# Minibinder mutations against a fungal glutaredoxin domain

A loop tyrosine was the most distinctive residue of the site on this target, a glutaredoxin domain-containing protein from Fungi incertae sedis. Two helices of a 94-residue minibinder lay against it. All structures and binding effects were computed, not measured.

Target sequence: MSRAALDKINQLIASNAVMVFSKSYCPYCRRAKGALDDLKVAYNALELDMTNDGSDLQAALKELTGQRTVPNIFIHQKHIGGCDDLLAGITNQSVQQLLTSKST

Starting binder sequence: NKMKERMLKTLEKAREKYRLGFIKVMDRLAREKNEKGEVEKYDRIMDRIDFDFDKAYERLKKLKNKIEKGEATQEELKNFIEYLKIELKKAQAN

Structure prediction before any mutation:
């Protein structure tokens, strides 16, 4: 695990209200992005399969959250999880509540 | 120099073609999972394909670095492109 990768992950999470760690070939990543688009939620995405440090970043995400898989989603620095977690959170309104709160 | 630039351009075109092929394979598998269920089967297949893609990308980064240092041969580039074709064909067979 790279200290630089962990710092970059934390910086991206801190500087974006919605942060999606993604791979361009992943259908679940596209589904998650589509759901955010439908809600008209601004997000930033980083395509791990298109960056030189993607493997290091993916390892850092695993260390930080316990999740190796993409999409790996954060809202206001809270780890939401993957596509299913995002969709469930949209259905039960917890995602929308996070977006309007500076919470915890 | 010009040779290095040509090799890097060739490598990038091969990477993009490989990536686009992977998109199609993964989209097909996701659709089949939705239609047939068999969730554990499809998750295992897609996980293996993701692992294979990550491995190919690590090899690509090493070769790109060799090209940038002027240490790569045209034969190495040709062999790597063939490796990508084989890997995509394996993924397509699932």
């Amino acid at each position: 695990m790279s200290r630089a990768a962990l710092d970059k992950i934390n910086q991206l999470i801190a500087s974006n209200a919605v942060m999606v760690f993604s791979k361009s070939y992943c259908p679940y990543c596209r589904r998650a992005k589509g759901a955010l688009d439908d809600l008209k939620v601004a997000y930033n995405a980083l395509e791990l399969d298109m960056t030189n440090d993607g493997s290091d970043l993916q390892a850092a995400l695993k260390e930080l959250t316990g999740q190796r898989t993409v999409p790996n989603i954060f809202i206001h620095q809270k780890h939401i999880g993957g596509c299913d977690d995002l969709l469930a959170g949209i259905t039960n309104q917890s995602v929308q509540q996070l977006l309007t709160s500076k919470s915890t | 120099n010009k040779m290095k630039e040509r090799m890097l351009k060739t490598l990038e075109k091969a990477r993009e073609k490989y990536r686009l092929g992977f998109i199609k394979v993964m989209d097909r598998l996701a659709r089949e999972k939705n239609e047939k269920g068999e969730v554990e089967k499809y998750d295992r297949i897609m996980d293996r394909i993701d692992f294979d893609f990550d491995k190919a990308y690590e090899r690509l980064k090493k070769l790109k670095n060799k090209i940038e240092k002027g240490e790569a041969t045209q034969e190495e580039l040709k062999n790597f492109i063939e490796y990508l074709k084989i890997e995509l064909k394996k993924a397509q067979a699932n």

That tyrosine, target Tyr25, touched binder Ile23 and Met26 from helix 1 and Asp50 and Phe53 from helix 2. The target also presented Pro27, the basic residues Lys23, Arg30 and Arg68, and a loop stretch from Asp49 to Asn52. Every mutation was made in the binder, on the template, meaning the best design up to that point.

Mutant 1. The predicted effect of phenylalanine 51 to arginine was a large improvement in target engagement over the starting template. On helix 2, the phenylalanine had made no consistent contact, and the arginine only grazed target Arg68. So slight a contact between like charges did not explain the gain. This mutant became the template.

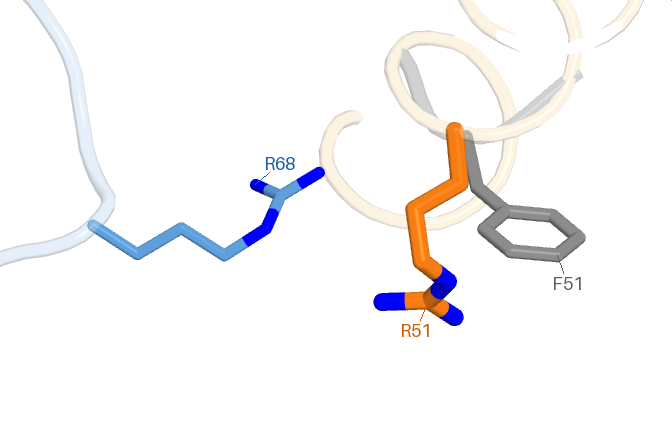
Phenylalanine 51 to arginine near target Arg68, with the old side chain gray, the new one orange and the target blue. Dashes in these pictures mark polar contacts in a single prediction; the text follows the consensus of the predictions, so the two can differ.

Mutant 2. With aspartate 50 to threonine and lysine 61 to arginine on helix 2, computed affinity decreased relative to the template. Binder Asp50 had formed salt bridges with target Lys23 and Arg68 and a hydrogen bond with Tyr25, whereas threonine merely rested against the tyrosine. Binder Arg61 still touched target Asn52 but lacked the lysine's hydrogen bond to its backbone. Lost charge pairing was a plausible cause, though other polar contacts along helix 2 also disappeared. Neither mutation was kept.

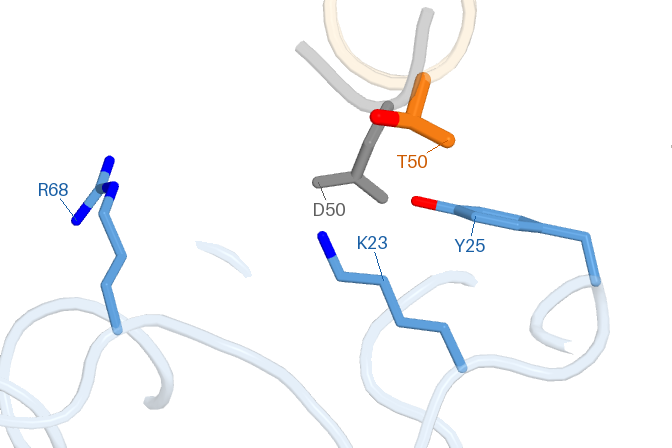
Aspartate 50 to threonine, with target Lys23, Tyr25 and Arg68.

Mutant 3. In comparison to the template, the binder carrying asparagine 34 to glutamate and tyrosine 57 to histidine showed a predicted gain in affinity. Position 34 on helix 1, previously without a regular partner, formed a salt bridge with target Arg31. On helix 2, histidine preserved the hydrogen bond to the backbone of target Thr51 but gave up the packing against Asp49. The new charge pair may have helped, although the mutations were not separated. Both were carried forward.

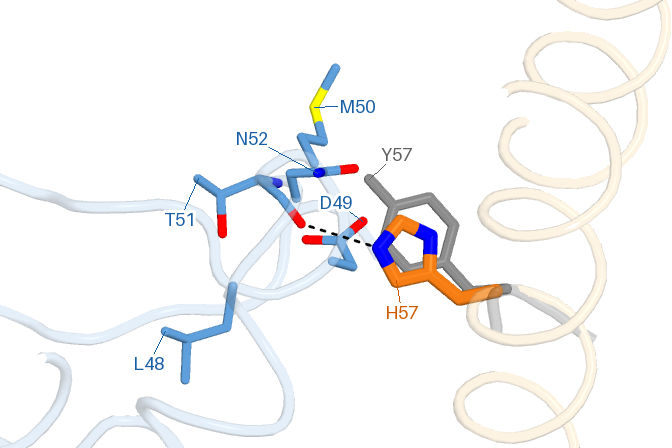
Tyrosine 57 to histidine, beside the target loop from Leu48 to Asn52.

Mutant 4. Glutamate 34 to tryptophan with aspartate 50 to glutamate sharply reduced predicted engagement, and the template stayed. The binder could not be placed reliably on the target, so its new contacts were unknown. Tryptophan removed the charge that had paired with target Arg31, and the longer glutamate may have fitted poorly among target Lys23, Tyr25 and Arg68.

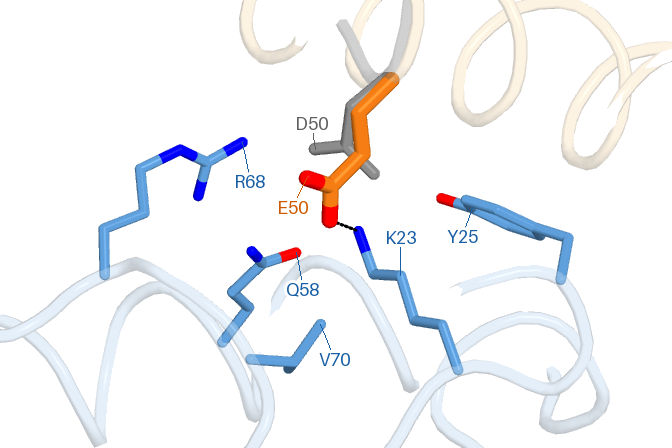
Aspartate 50 to glutamate, with target Lys23, Tyr25, Gln58, Arg68 and Val70.

Mutant 5. With arginine 19 to tyrosine and phenylalanine 22 to methionine on helix 1, modelled affinity fell far below the template's. Binder Arg19 had hydrogen-bonded to target Ser24, and binder Phe22 had leaned on target Tyr25. No dependable arrangement of the complex emerged, so contacts could not show which mutation was responsible. The pair was set aside.

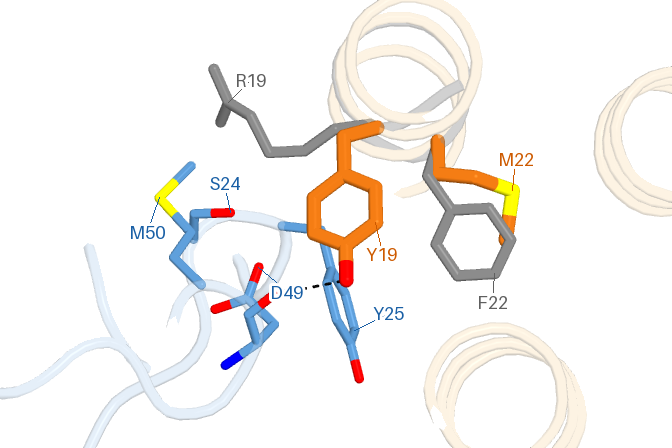
Arginine 19 to tyrosine and phenylalanine 22 to methionine, with target Ser24, Tyr25, Asp49 and Met50.

Mutant 6. Compared with the template, the binder carrying arginine 15 to alanine and arginine 51 to valine showed a large loss of predicted affinity. Binder Arg15, on helix 1, had only brushed target Met50, while binder Arg51 had packed against target Arg68 despite their like charges. Neither replacement held a contact, and binder Asp47 lost its salt bridge to target Arg68. A long side chain at 51 may have helped position that target arginine. The template was unchanged.

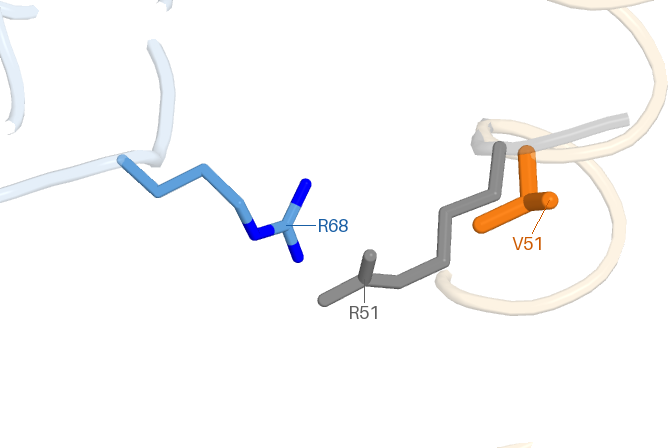
Arginine 51 to valine, near target Arg68.

Mutant 7. The computed effect of arginine 15 to leucine with arginine 51 to lysine was reduced engagement, and neither was adopted. Leucine lost the light touch on target Met50, and lysine only skimmed target Arg68. Binder Arg19 also switched from target Ser24 to Asp49. Because lysine kept the positive charge, arginine's flat guanidinium group, which can stack on another arginine, may have been what mattered at 51.

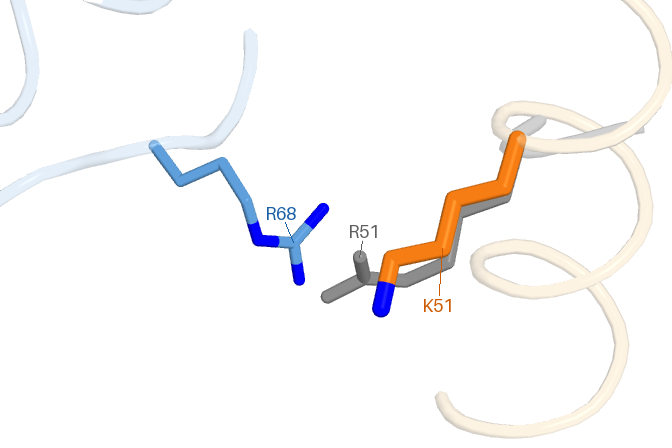
Arginine 51 to lysine, near target Arg68.

Mutant 8. With phenylalanine 22 to methionine and lysine 61 to valine, predicted affinity increased, and both entered the template. Methionine took over the packing on target Tyr25. Valine stayed against target Asn52 without the backbone hydrogen bond, and binder Glu58 gained packing on target Ser55. These modest shifts did not clearly explain the gain. Since methionine was tolerated here, the tyrosine at 19 became the likelier culprit in mutant 5.

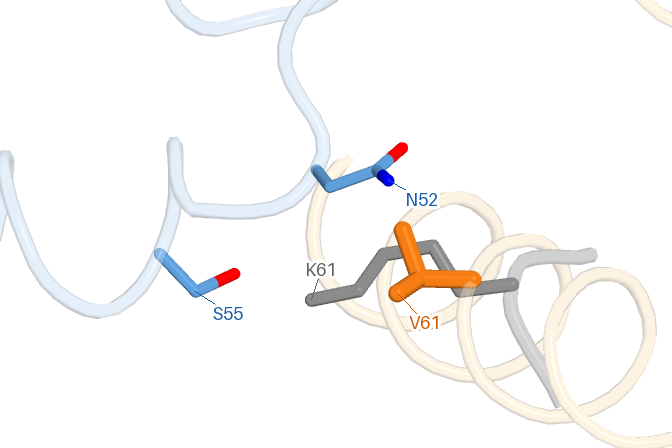
Lysine 61 to valine, with target Asn52 and Ser55.

Mutant 9. Relative to the template, the binder carrying arginine 15 to lysine and methionine 26 to tryptophan showed a loss of modelled affinity. Both helix 1 positions kept their target partners: Asp49 and Met50 faintly for 15, and Tyr25 and Pro27 for 26. However, binder Lys33 lost its hydrogen bond to target Tyr28, and binder Arg19 came off target Met50, perhaps because the bulky indole shifted the helix. Both mutations were dropped.

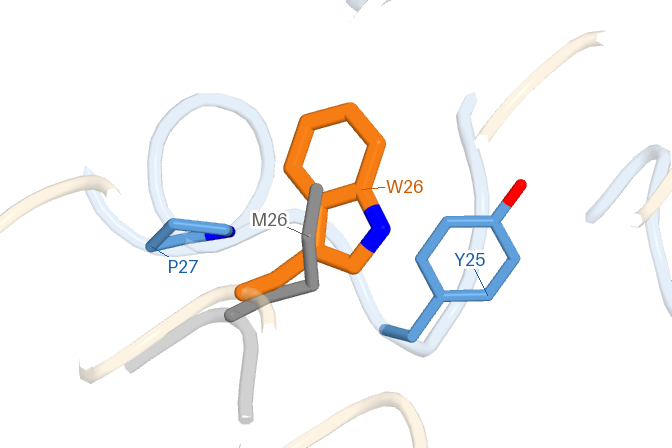
Methionine 26 to tryptophan, with target Tyr25 and Pro27.

Mutant 10. Isoleucine 23 to glutamate with phenylalanine 53 to alanine improved predicted engagement over the template. On helix 1, glutamate kept the packing on target Tyr25 and added a salt bridge to Arg30. On helix 2, alanine still reached target Tyr25 but no longer Asp49. Binder Arg19 lost its hydrogen bond to target Ser24 and its packing on Met50. The added charge pair plausibly outweighed these losses, though neither mutation was tested alone. Both were kept.

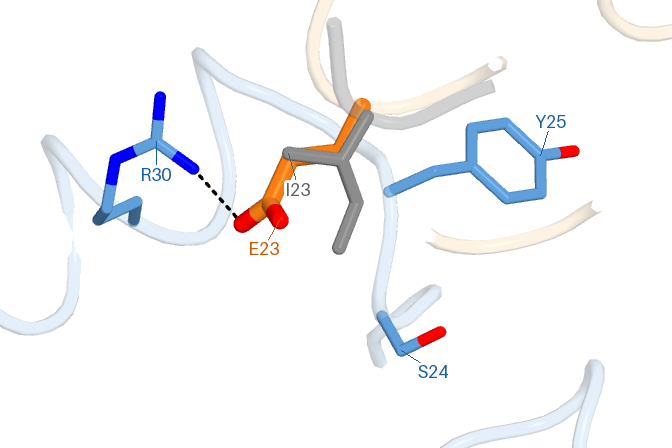
Isoleucine 23 to glutamate, with target Ser24, Tyr25 and Arg30.

Mutant 11. With methionine 22 to lysine, computed affinity roughly matched the template's. Lysine lay against target Tyr25 as methionine had, suggesting that its hydrocarbon stem supplied a similar surface. The template kept methionine.

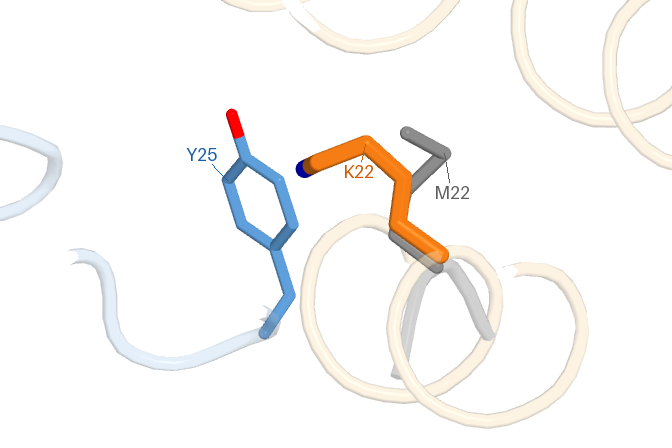
Methionine 22 to lysine, beside target Tyr25.

Mutant 12. In comparison to the template, the binder carrying aspartate 54 to tryptophan showed a large predicted loss of affinity. This helix 2 position traded its salt bridge with target Lys23 for packing across target Lys23, Leu48, Asp49, Gly54, Ser55 and Gln58. Meanwhile, target Arg68 lost its salt bridge with binder Asp50 and its packing with binder Arg51, and binder Met26 left target Tyr25. Broader contact apparently could not repay the missing charge and disturbed neighbours. Aspartate was retained.

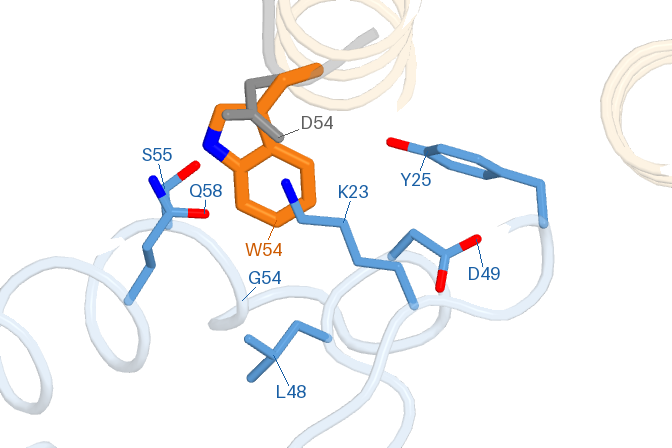
Aspartate 54 to tryptophan, with target residues including Lys23, Leu48, Asp49 and Gln58.

Mutant 13. The modelled effect of methionine 26 to tryptophan with methionine 46 to valine was reduced engagement, so the template stood. Tryptophan touched target Cys26 as well as Tyr25 and Pro27, while valine on helix 2 lost the methionine's packing on target Tyr28. Binder Ala30 now met that tyrosine, but the hydrogen bond to it from binder Lys33 vanished, as in mutant 9. Binder Ala53 and Lys64 also lost contacts. Excess bulk at 26 again seemed a possible cause, as did the shorter side chain at 46.

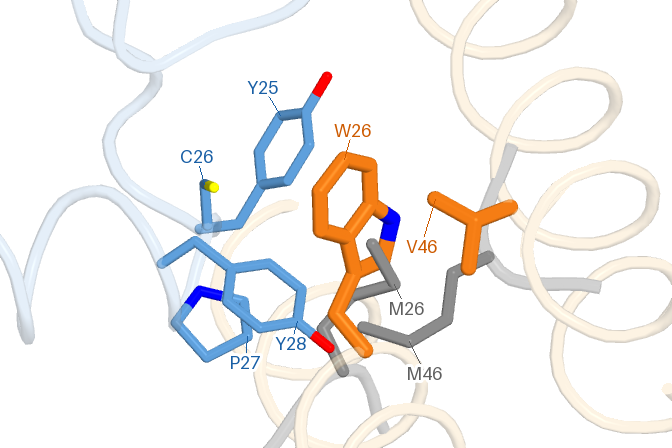
Methionine 26 to tryptophan and methionine 46 to valine, with target Tyr25 through Tyr28.

Mutant 14. With aspartate 50 to proline and histidine 57 to serine, expected affinity decreased steeply relative to the template. Proline touched target Tyr25 but made none of the aspartate's polar bonds, and it may have distorted helix 2. Histidine had hydrogen-bonded to the backbone of target Asp49 and Thr51, whereas serine scarcely reached Asp49. Either loss could have contributed, and both mutations were discarded.

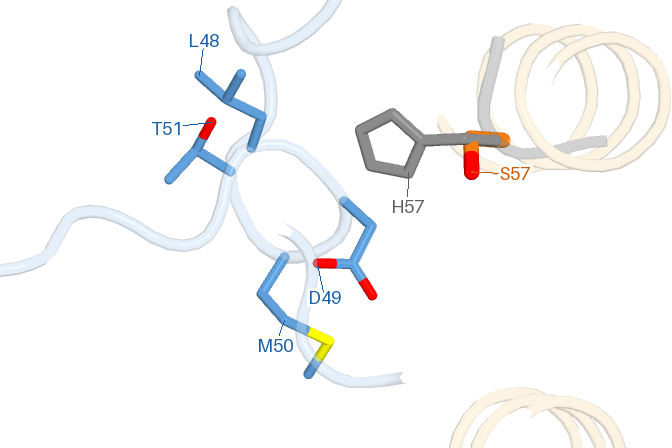
Histidine 57 to serine, beside target Leu48 through Thr51.

Mutant 15. Compared with the template, the binder carrying glutamate 34 to aspartate showed essentially no change in predicted affinity. The shorter acid still paired with target Arg31, suggesting that charge mattered more than reach there. Glutamate remained.

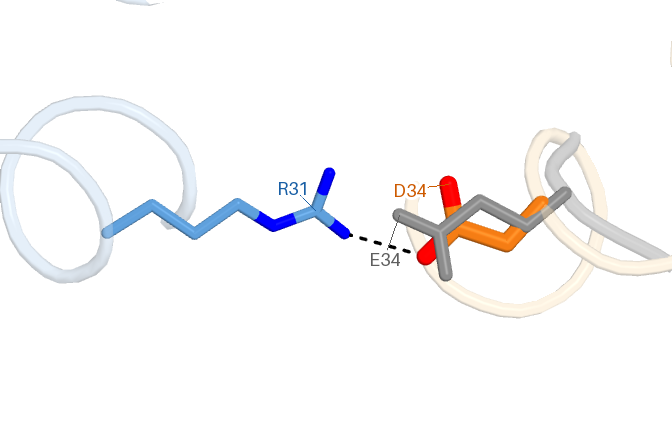
Glutamate 34 to aspartate, with target Arg31.

Mutant 16. Alanine 30 to serine with aspartate 50 to lysine greatly reduced computed engagement, leaving the template in place. Serine on helix 1 sat against target Pro27 as alanine had. Lysine made only a glancing contact with target Tyr25, the salt bridges to target Lys23 and Arg68 were gone, and binder Asp47 and Arg51 also parted from Arg68. A positive charge between basic target residues was the likelier cause.

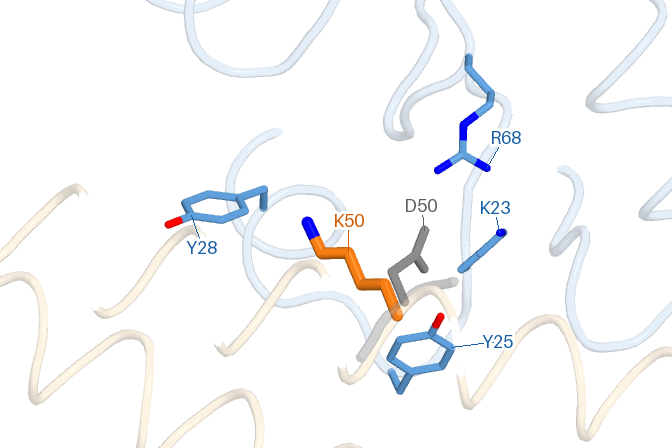
Aspartate 50 to lysine, with target Lys23, Tyr25, Tyr28 and Arg68.

Mutant 17. With arginine 15 to serine, predicted affinity was about level with the template's, and arginine was kept. The faint contact with target Met50 disappeared, and binder Arg19 shifted its packing from target Ser24 to Met50. This tolerance pointed to position 51 as the more probable source of the losses in mutants 6 and 7, and to 26 in mutant 9.

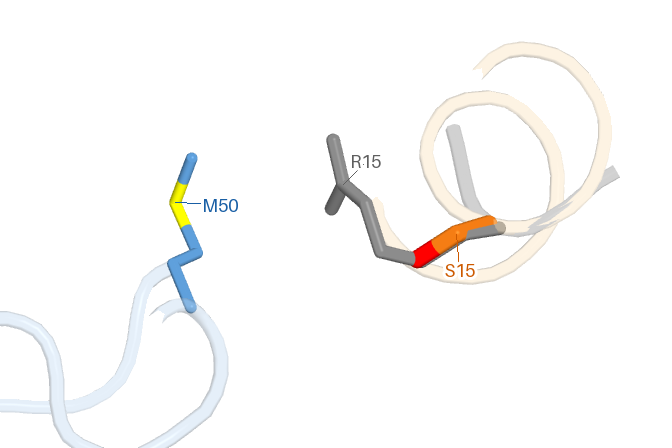
Arginine 15 to serine, near target Met50.

Mutant 18. Relative to the template, the binder carrying glutamate 34 to aspartate and aspartate 47 to asparagine showed little change in modelled affinity. Position 34 again paired with target Arg31, while asparagine on helix 2 gave up the salt bridge to target Arg68. That bridge appeared dispensable, perhaps because binder Asp50 engaged the same arginine. Neither mutation was adopted.

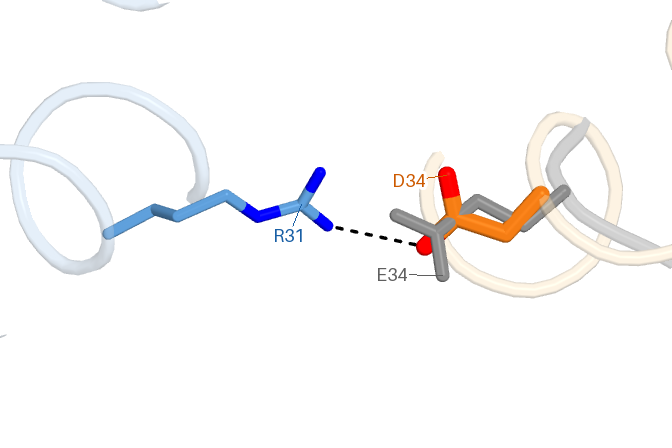
Glutamate 34 to aspartate, shown with target Arg31.

The best design overall was mutant 10, predicted to bind far better than the start. It carried phenylalanine 22 to methionine, isoleucine 23 to glutamate, asparagine 34 to glutamate, phenylalanine 51 to arginine, phenylalanine 53 to alanine, tyrosine 57 to histidine and lysine 61 to valine.

Final binder sequence: NKMKERMLKTLEKAREKYRLGMEKVMDRLAREKEEKGEVEKYDRIMDRIDRDADKAHERLVKLKNKIEKGEATQEELKNFIEYLKIELKKAQAN

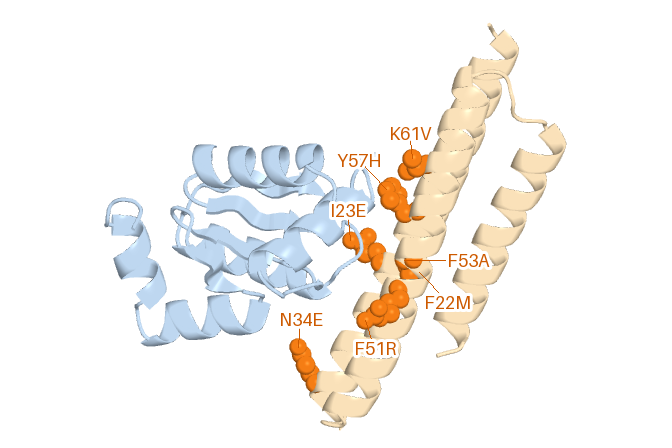
The final complex, with the target pale blue, the binder pale orange and side chains that differ from the start as orange spheres.

The predictions favored a binder that packed around target Tyr25 and Pro27 and met the surrounding basic residues with acids. On helix 2, this meant aspartate at 50, facing target Lys23, Tyr25 and Arg68, and at 54, facing target Lys23. On helix 1, it meant acids at 23 and 27 for target Arg30 and either acid at 34 for target Arg31. The exception was arginine at 51, strongly favored over phenylalanine despite lying beside target Arg68.

The favored design also had methionine at 26 and 46, a flexible chain at 22, and histidine at 57 and valine at 61 along the target's Asp49 to Asn52 loop, although most of these preferences came from paired mutations. Binder positions 15 and 47 tolerated change. The predictions argued against replacing binder Asp50 or Arg51, against tryptophan at 26 or 54 and, less certainly, against tyrosine at 19.